The target is a bacterial lipocalin-like domain-containing protein: MKLVILVCLLLYSCAKKENTIINPLHGSWLMKEIHYIYPDSTYSQPQAFTGRFLFTKNHYSIMYNPWTNERIPFQILSKPSDAEILASFKTIVFNSGSYLQSDSTITSTADIAKVPGFEGGKQFYRYKITGDQLDITMFDETYPDGKKPDWYGKLNVRFVLQREELLAEGN

The starting binder is an antibody Fv: VH: QVQLVQSGAEVKKPGSSVKVSCKASGGSSKSVIISWVRQAPGQGLEWMGRISIDTGTANYAQKFQGRVTITADKSTSTAYMELSSLRSEDTAVYYCAREEFDPYYLVFMMAYWGQGTLVTVSS VL: DIQMTQSPSSVSASVGDRVTITCRASQGIDSDLAWYQQTPGKAPKLLIYAASVLQSGVPSRFSGSGSGTDFTLTISSLQPEDFATYYCQQTYSSEWTFGPGTKVDIK

This is the structural model for those sequences.
Amino acid sequence: MKLVILVCLLLYSCAKKENTIINPLHGSWLMKEIHYIYPDSTYSQPQAFTGRFLFTKNHYSIMYNPWTNERIPFQILSKPSDAEILASFKTIVFNSGSYLQSDSTITSTADIAKVPGFEGGKQFYRYKITGDQLDITMFDETYPDGKKPDWYGKLNVRFVLQREELLAEGN
Amino acid sequence: QVQLVQSGAEVKKPGSSVKVSCKASGGSSKSVIISWVRQAPGQGLEWMGRISIDTGTANYAQKFQGRVTITADKSTSTAYMELSSLRSEDTAVYYCAREEFDPYYLVFMMAYWGQGTLVTVSS
Amino acid sequence: DIQMTQSPSSVSASVGDRVTITCRASQGIDSDLAWYQQTPGKAPKLLIYAASVLQSGVPSRFSGSGSGTDFTLTISSLQPEDFATYYCQQTYSSEWTFGPGTKVDIK
Repeated sequence: MKLVILVCLLLYSCAKKENTIINPLHGSWLMKEIHYIYPDSTYSQPQAFTGRFLFTKNHYSIMYNPWTNERIPFQILSKPSDAEILASFKTIVFNSGSYLQSDSTITSTADIAKVPGFEGGKQFYRYKITGDQLDITMFDETYPDGKKPDWYGKLNVRFVLQREELLAEGN
Repeated sequence: QVQLVQSGAEVKKPGSSVKVSCKASGGSSKSVIISWVRQAPGQGLEWMGRISIDTGTANYAQKFQGRVTITADKSTSTAYMELSSLRSEDTAVYYCAREEFDPYYLVFMMAYWGQGTLVTVSS
Repeated sequence: DIQMTQSPSSVSASVGDRVTITCRASQGIDSDLAWYQQTPGKAPKLLIYAASVLQSGVPSRFSGSGSGTDFTLTISSLQPEDFATYYCQQTYSSEWTFGPGTKVDIK
């Protein structure tokens, strides 16, 4: 009777310790701000628009509207005109794939991207988490062929995101 | 709509200073960046410098470094360009322009322009 | 700073003509180039940025191309309102510079 109780307490302690190890990056983050940082200036969009960064254990997804305006709906959602398609292409940034994380950096590799030809491309970030705020700055990008975008070395893109609460967390 | 309204024409003596104002209104972005560009009679365009109204951070073309001061009043959304030690070759129309940002191409450009301010420097 | 040159310095053309203006940078500027139109007595007007992106409200007869050091502005069919001076401008460095301008005159 007493020996069985002792073994249960030891197993409970081991299980409890393992269950309390979490990575604060994991989860869903809603975009609040975008800042385009040049050596001599900063252009800021402090108004929240639709945007979400997702991080699981091994995978990420990034999607956001980089403009200051809401997207204009198609008149008929399933049958857009060529003009509507062209106007809408620039209104969402999207890619998803795998990532590597250090204490202060993230390197993403895209498996799926809105821009044809970016699959296999990499994006490089510095990040800091303070409570429910993720501050993450893209400072480098590499296309799949090893070339870099025109913006490389001219600016950094800083995002400020808020942790999204999960449904039914308590029950 | 974006509007840029500049202060009126000025006549100045050599060696003095001039301060031109540019009031910005409209637009969807809270971040307002104003460039200053001048054009002497019959001549091309010269970029003088810029300021971010929100941060007060300015940078200048090397040609004007030490003679130009660009400032801003955030509460009135107004930029100012002051040029000191005026010479006759500073006679020009001085334009302000609002920079806009295209977040798809990640570039700035001078999308909207003020009406211009003629500054005449004569002895 | 980055020096910008333009060619020709002027061109005489008729309505309906195709006009091509070139701009050259003293170093590579990627695609960080803008084109402006100025009619006499008026402020400049943005036509094109990022070398080839048409500003909203600019007629489709205007087009831009190029990257690196060599850029062109093309007017496919010149209209009466297009008689003006055209300036290129690099947006690559923190210090912006204009080309000297190309005047398009009526023949």

Antibody residues carry H: (heavy) or L: (light), target residues have no prefix, and numbering is sequential along each chain. All structures and outcomes here are computed, not measured.

The site centres on the strand tyrosines Y36, Y38 and Y43. CDR-H3 covers them and reaches loops bearing W67, K90, W151 and L155, while CDR-L1 faces the charged pair D150 and K154. Each swap is compared with the current lead, initially the starting antibody.

## Round 1: H:S31L

With H:S31L in CDR-H1, predicted affinity is far lower. The serine rests against Y43, and the leucine variant cannot be placed reliably on the target, so contacts offer no explanation.

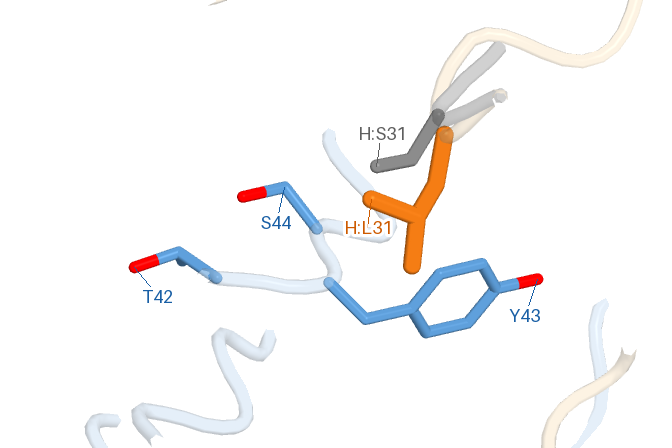
H:S31L overlaid on the earlier pose near T42, Y43 and S44, with the old side chain gray, the new one orange and target residues blue. Dashes in these pictures mark polar contacts in a single prediction; the text counts only contacts that most of the models share.

## Round 2: H:L106N

H:L106N makes the modelled interface deteriorate sharply. This CDR-H3 leucine nestles among Y36, W151 and L155 while its backbone hydrogen-bonds to Y38. The variant's binding geometry is uncertain, but a polar amide probably suits that hydrophobic patch poorly.

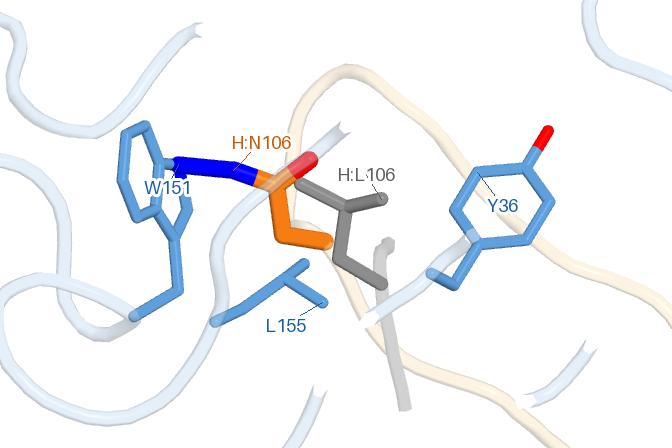
H:L106N beside Y36, W151 and L155.

## Round 3: L:D32Y

Predicted affinity is higher with L:D32Y, which joins the current lead. The CDR-L1 aspartate forms a salt bridge with K154 but lies near the similarly negative D150. Tyrosine packs against both, suggesting that less repulsion and a broader surface outweigh the lost bridge.

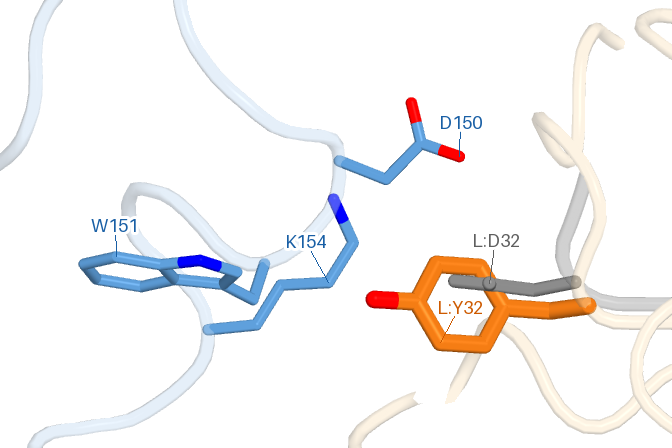
L:D32Y beside D150, W151 and K154.

## Round 4: H:F101N

The swap H:F101N leaves predicted affinity much lower. In CDR-H3, the phenylalanine contacts Y36, Y38 and Y43. No dependable pose emerges with asparagine, which is likely too small and polar to replace a ring among these tyrosines.

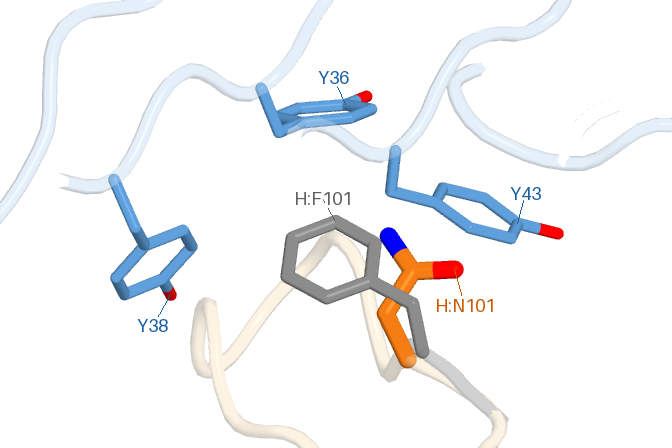
H:F101N overlaid on the earlier pose, with Y36, Y38 and Y43.

## Round 5: L:S31N

The modelled interface deteriorates greatly with L:S31N. This CDR-L1 serine only grazes D150, and the variant has no trustworthy placement. So faint a contact does not explain so large a loss.

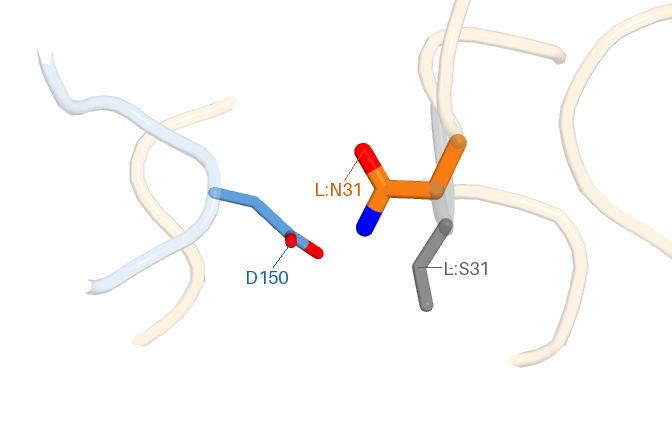
L:S31N next to D150.

## Round 6: H:D102M

H:D102M gives far lower predicted affinity. The CDR-H3 aspartate lies against W67. Methionine might seem a natural partner for tryptophan, yet the variant finds no convincing binding mode. Aspartate may help shape the loop.

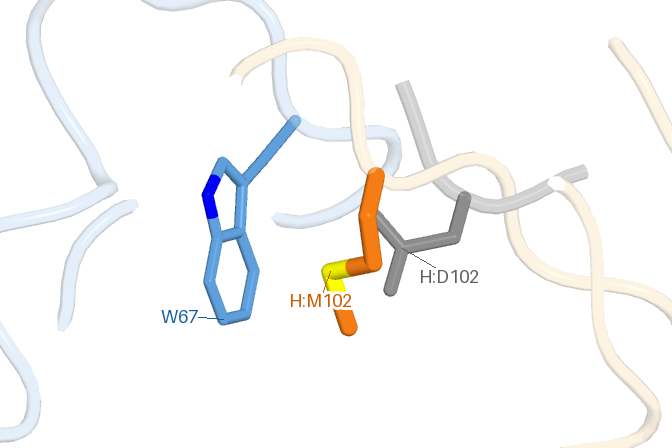
H:D102M next to W67.

## Round 7: L:Y32S

After L:Y32S, predicted affinity is lower. Tyrosine leans on D150 and K154, whereas serine makes no lasting contact with the target. Being neutral is apparently not enough here: the side chain also needs reach.

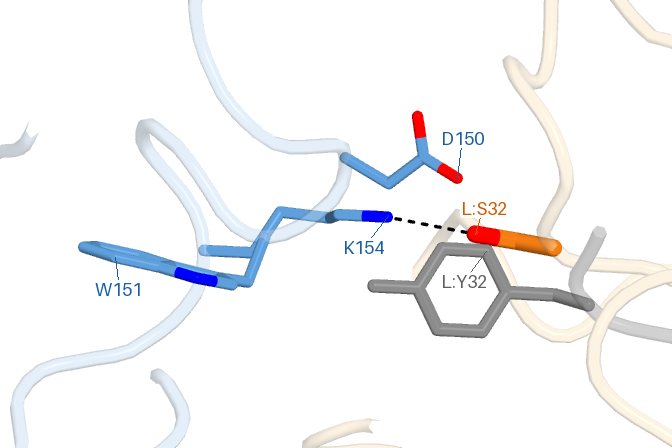
L:Y32S with D150, W151 and K154.

## Round 8: L:D30A

The modelled interface improves with L:D30A, and the current lead keeps it alongside L:D32Y. Alanine gives up this CDR-L1 aspartate's salt bridge to K154 but still touches D150, and the L:Y92 backbone gains a hydrogen bond to K154. Removing another negative charge beside D150 plausibly repays the loss.

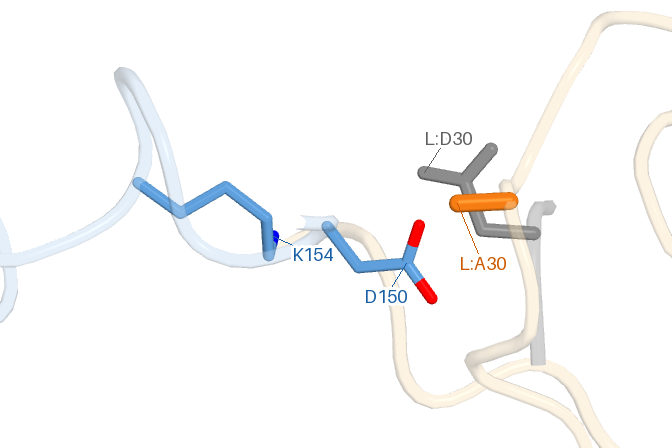
L:D30A facing D150 and K154.

## Round 9: H:F108P

H:F108P yields far higher predicted affinity and is carried forward. Proline retains the phenylalanine's contacts with Y38 and Y43. Around it, H:E99 gains a hydrogen bond to Y43 as H:S29 loses one, H:Y104 meets F89, and L:Y32 hydrogen-bonds to Y38. The smaller, more rigid residue may reshape CDR-H3 so that its neighbours fit better.

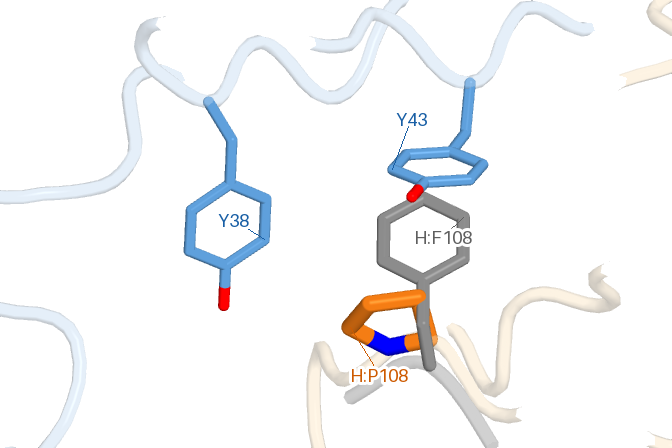
H:F108P against Y38 and Y43.

## Round 10: H:F101K

With H:F101K, the modelled interface deteriorates severely. Lysine still reaches Y36 and Y43 but loses Y38. Taken with the asparagine result, this suggests that the tyrosine cluster prefers a nonpolar ring to a polar or charged group.

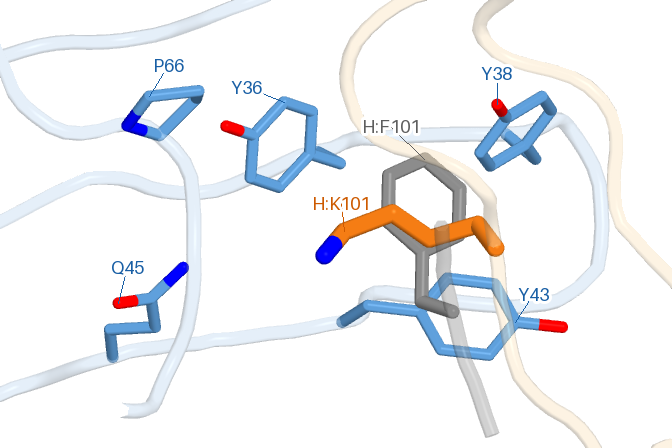
H:F101K among Y36, Y38, Y43, Q45 and P66.

## Round 11: L:Y32F

Predicted affinity is essentially unchanged by L:Y32F, so tyrosine stays. Phenylalanine keeps the packing against Y38 and D150, trades K154 for W151 and lacks the hydrogen bond to Y38. Elsewhere, H:D102 loses touch with W67. The ring seems to matter more than its hydroxyl.

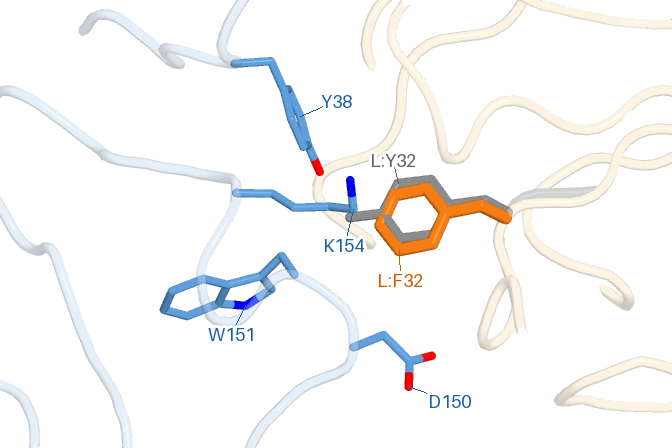
L:Y32F with Y38, D150, W151 and K154.

## Round 12: H:S31L

Repeated on the current lead, H:S31L leaves predicted affinity about the same and is not kept. The serine now sits against S44, and leucine touches both S44 and P46. That shift in surroundings may be why a swap so costly in round 1 is tolerated here.

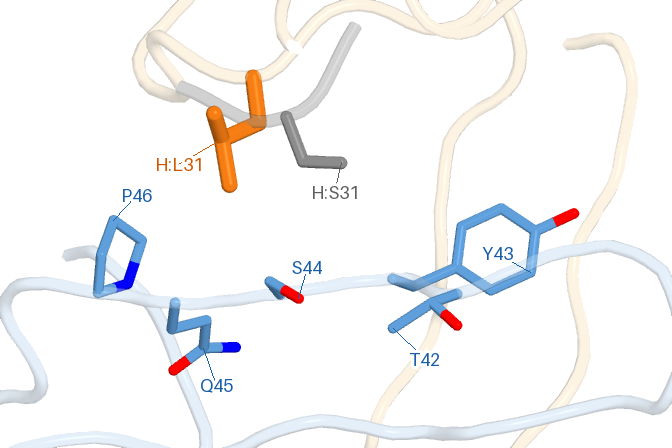
H:S31L along the target stretch from T42 to P46.

## Round 13: H:D102I

Predicted affinity is much lower with H:D102I. Isoleucine preserves the W67 contact, but the hydrogen bonds from H:S28 to T68 and from L:Y32 to Y38 disappear. Both hydrophobic replacements fare badly, hinting that aspartate supports the wider binding geometry.

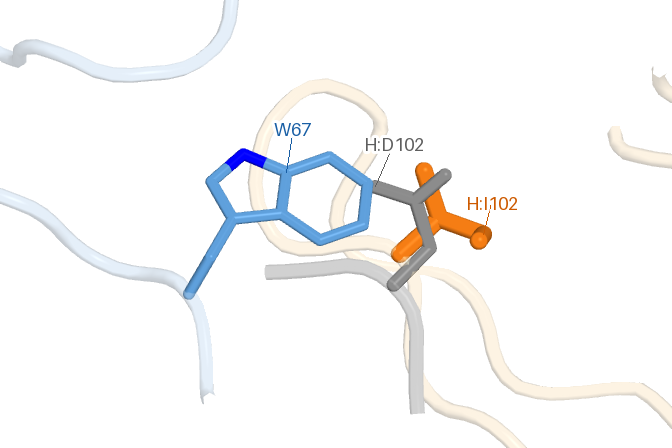
H:D102I beside W67.

## Round 14: H:I33Y

The modelled interface holds level with H:I33Y, and the current lead stands. Tyrosine keeps this CDR-H1 position's contact with Y43, adds S41 and hydrogen-bonds to the T42 backbone. H:R50 gains hydrogen bonds to S41 and Y43, but H:F101 parts from Y38, which may cancel the gains.

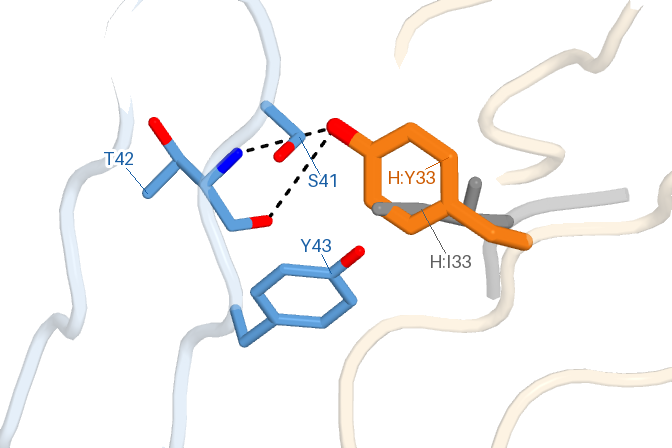
H:I33Y near S41, T42 and Y43.

## Round 15: H:Y105D

H:Y105D results in lower predicted affinity. The CDR-H3 tyrosine lies along K90 and hydrogen-bonds to it, while aspartate forms a salt bridge instead. Meanwhile, H:Y104 loses F89 and L:Y32 loses its hold on Y38. The charge pair apparently cannot make up for these losses.

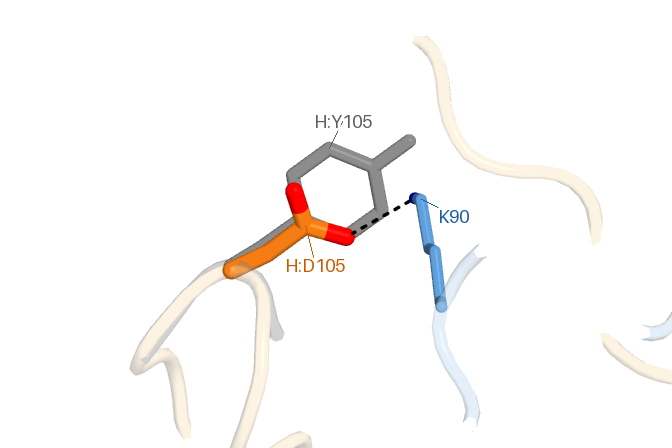
H:Y105D facing K90.

## What the target wants

The best design combines L:D30A/L:D32Y/H:F108P, with a confidently modelled interface and far higher predicted affinity than the start: VH: QVQLVQSGAEVKKPGSSVKVSCKASGGSSKSVIISWVRQAPGQGLEWMGRISIDTGTANYAQKFQGRVTITADKSTSTAYMELSSLRSEDTAVYYCAREEFDPYYLVPMMAYWGQGTLVTVSS VL: DIQMTQSPSSVSASVGDRVTITCRASQGIASYLAWYQQTPGKAPKLLIYAASVLQSGVPSRFSGSGSGTDFTLTISSLQPEDFATYYCQQTYSSEWTFGPGTKVDIK

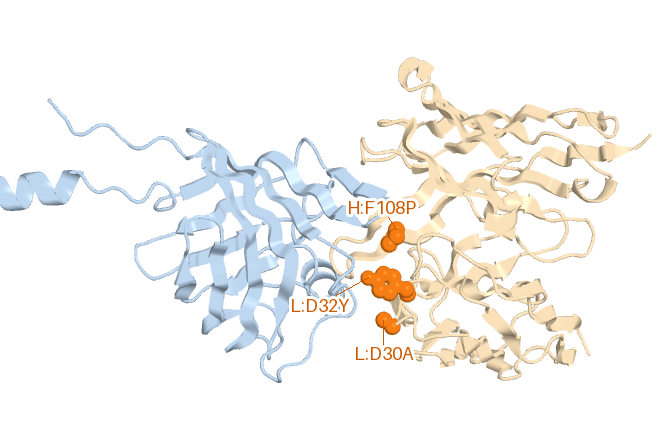
The final complex, with the target pale blue, the binder pale orange and side chains that differ from the start as orange spheres.

The predictions favor a nonpolar CDR-H3 core over the target's tyrosines: an aromatic ring at H:101, leucine at H:106 and proline at H:108. Around that core, they prefer aspartate at H:102 beside W67 and tyrosine at H:105 against K90. Near D150, they favor a neutral CDR-L1 face, with alanine at L:30, serine at L:31 and tyrosine or phenylalanine at L:32. In the final design, H:31 and H:33 each tolerate a larger residue without predicted benefit.

The models argue against polar or charged replacements in the core, hydrophobic residues at H:102, asparagine at L:31 and acidic side chains near D150. At L:30, L:32 and H:105, a well-fitting neutral residue is predicted to serve better than an aspartate bridging to a target lysine.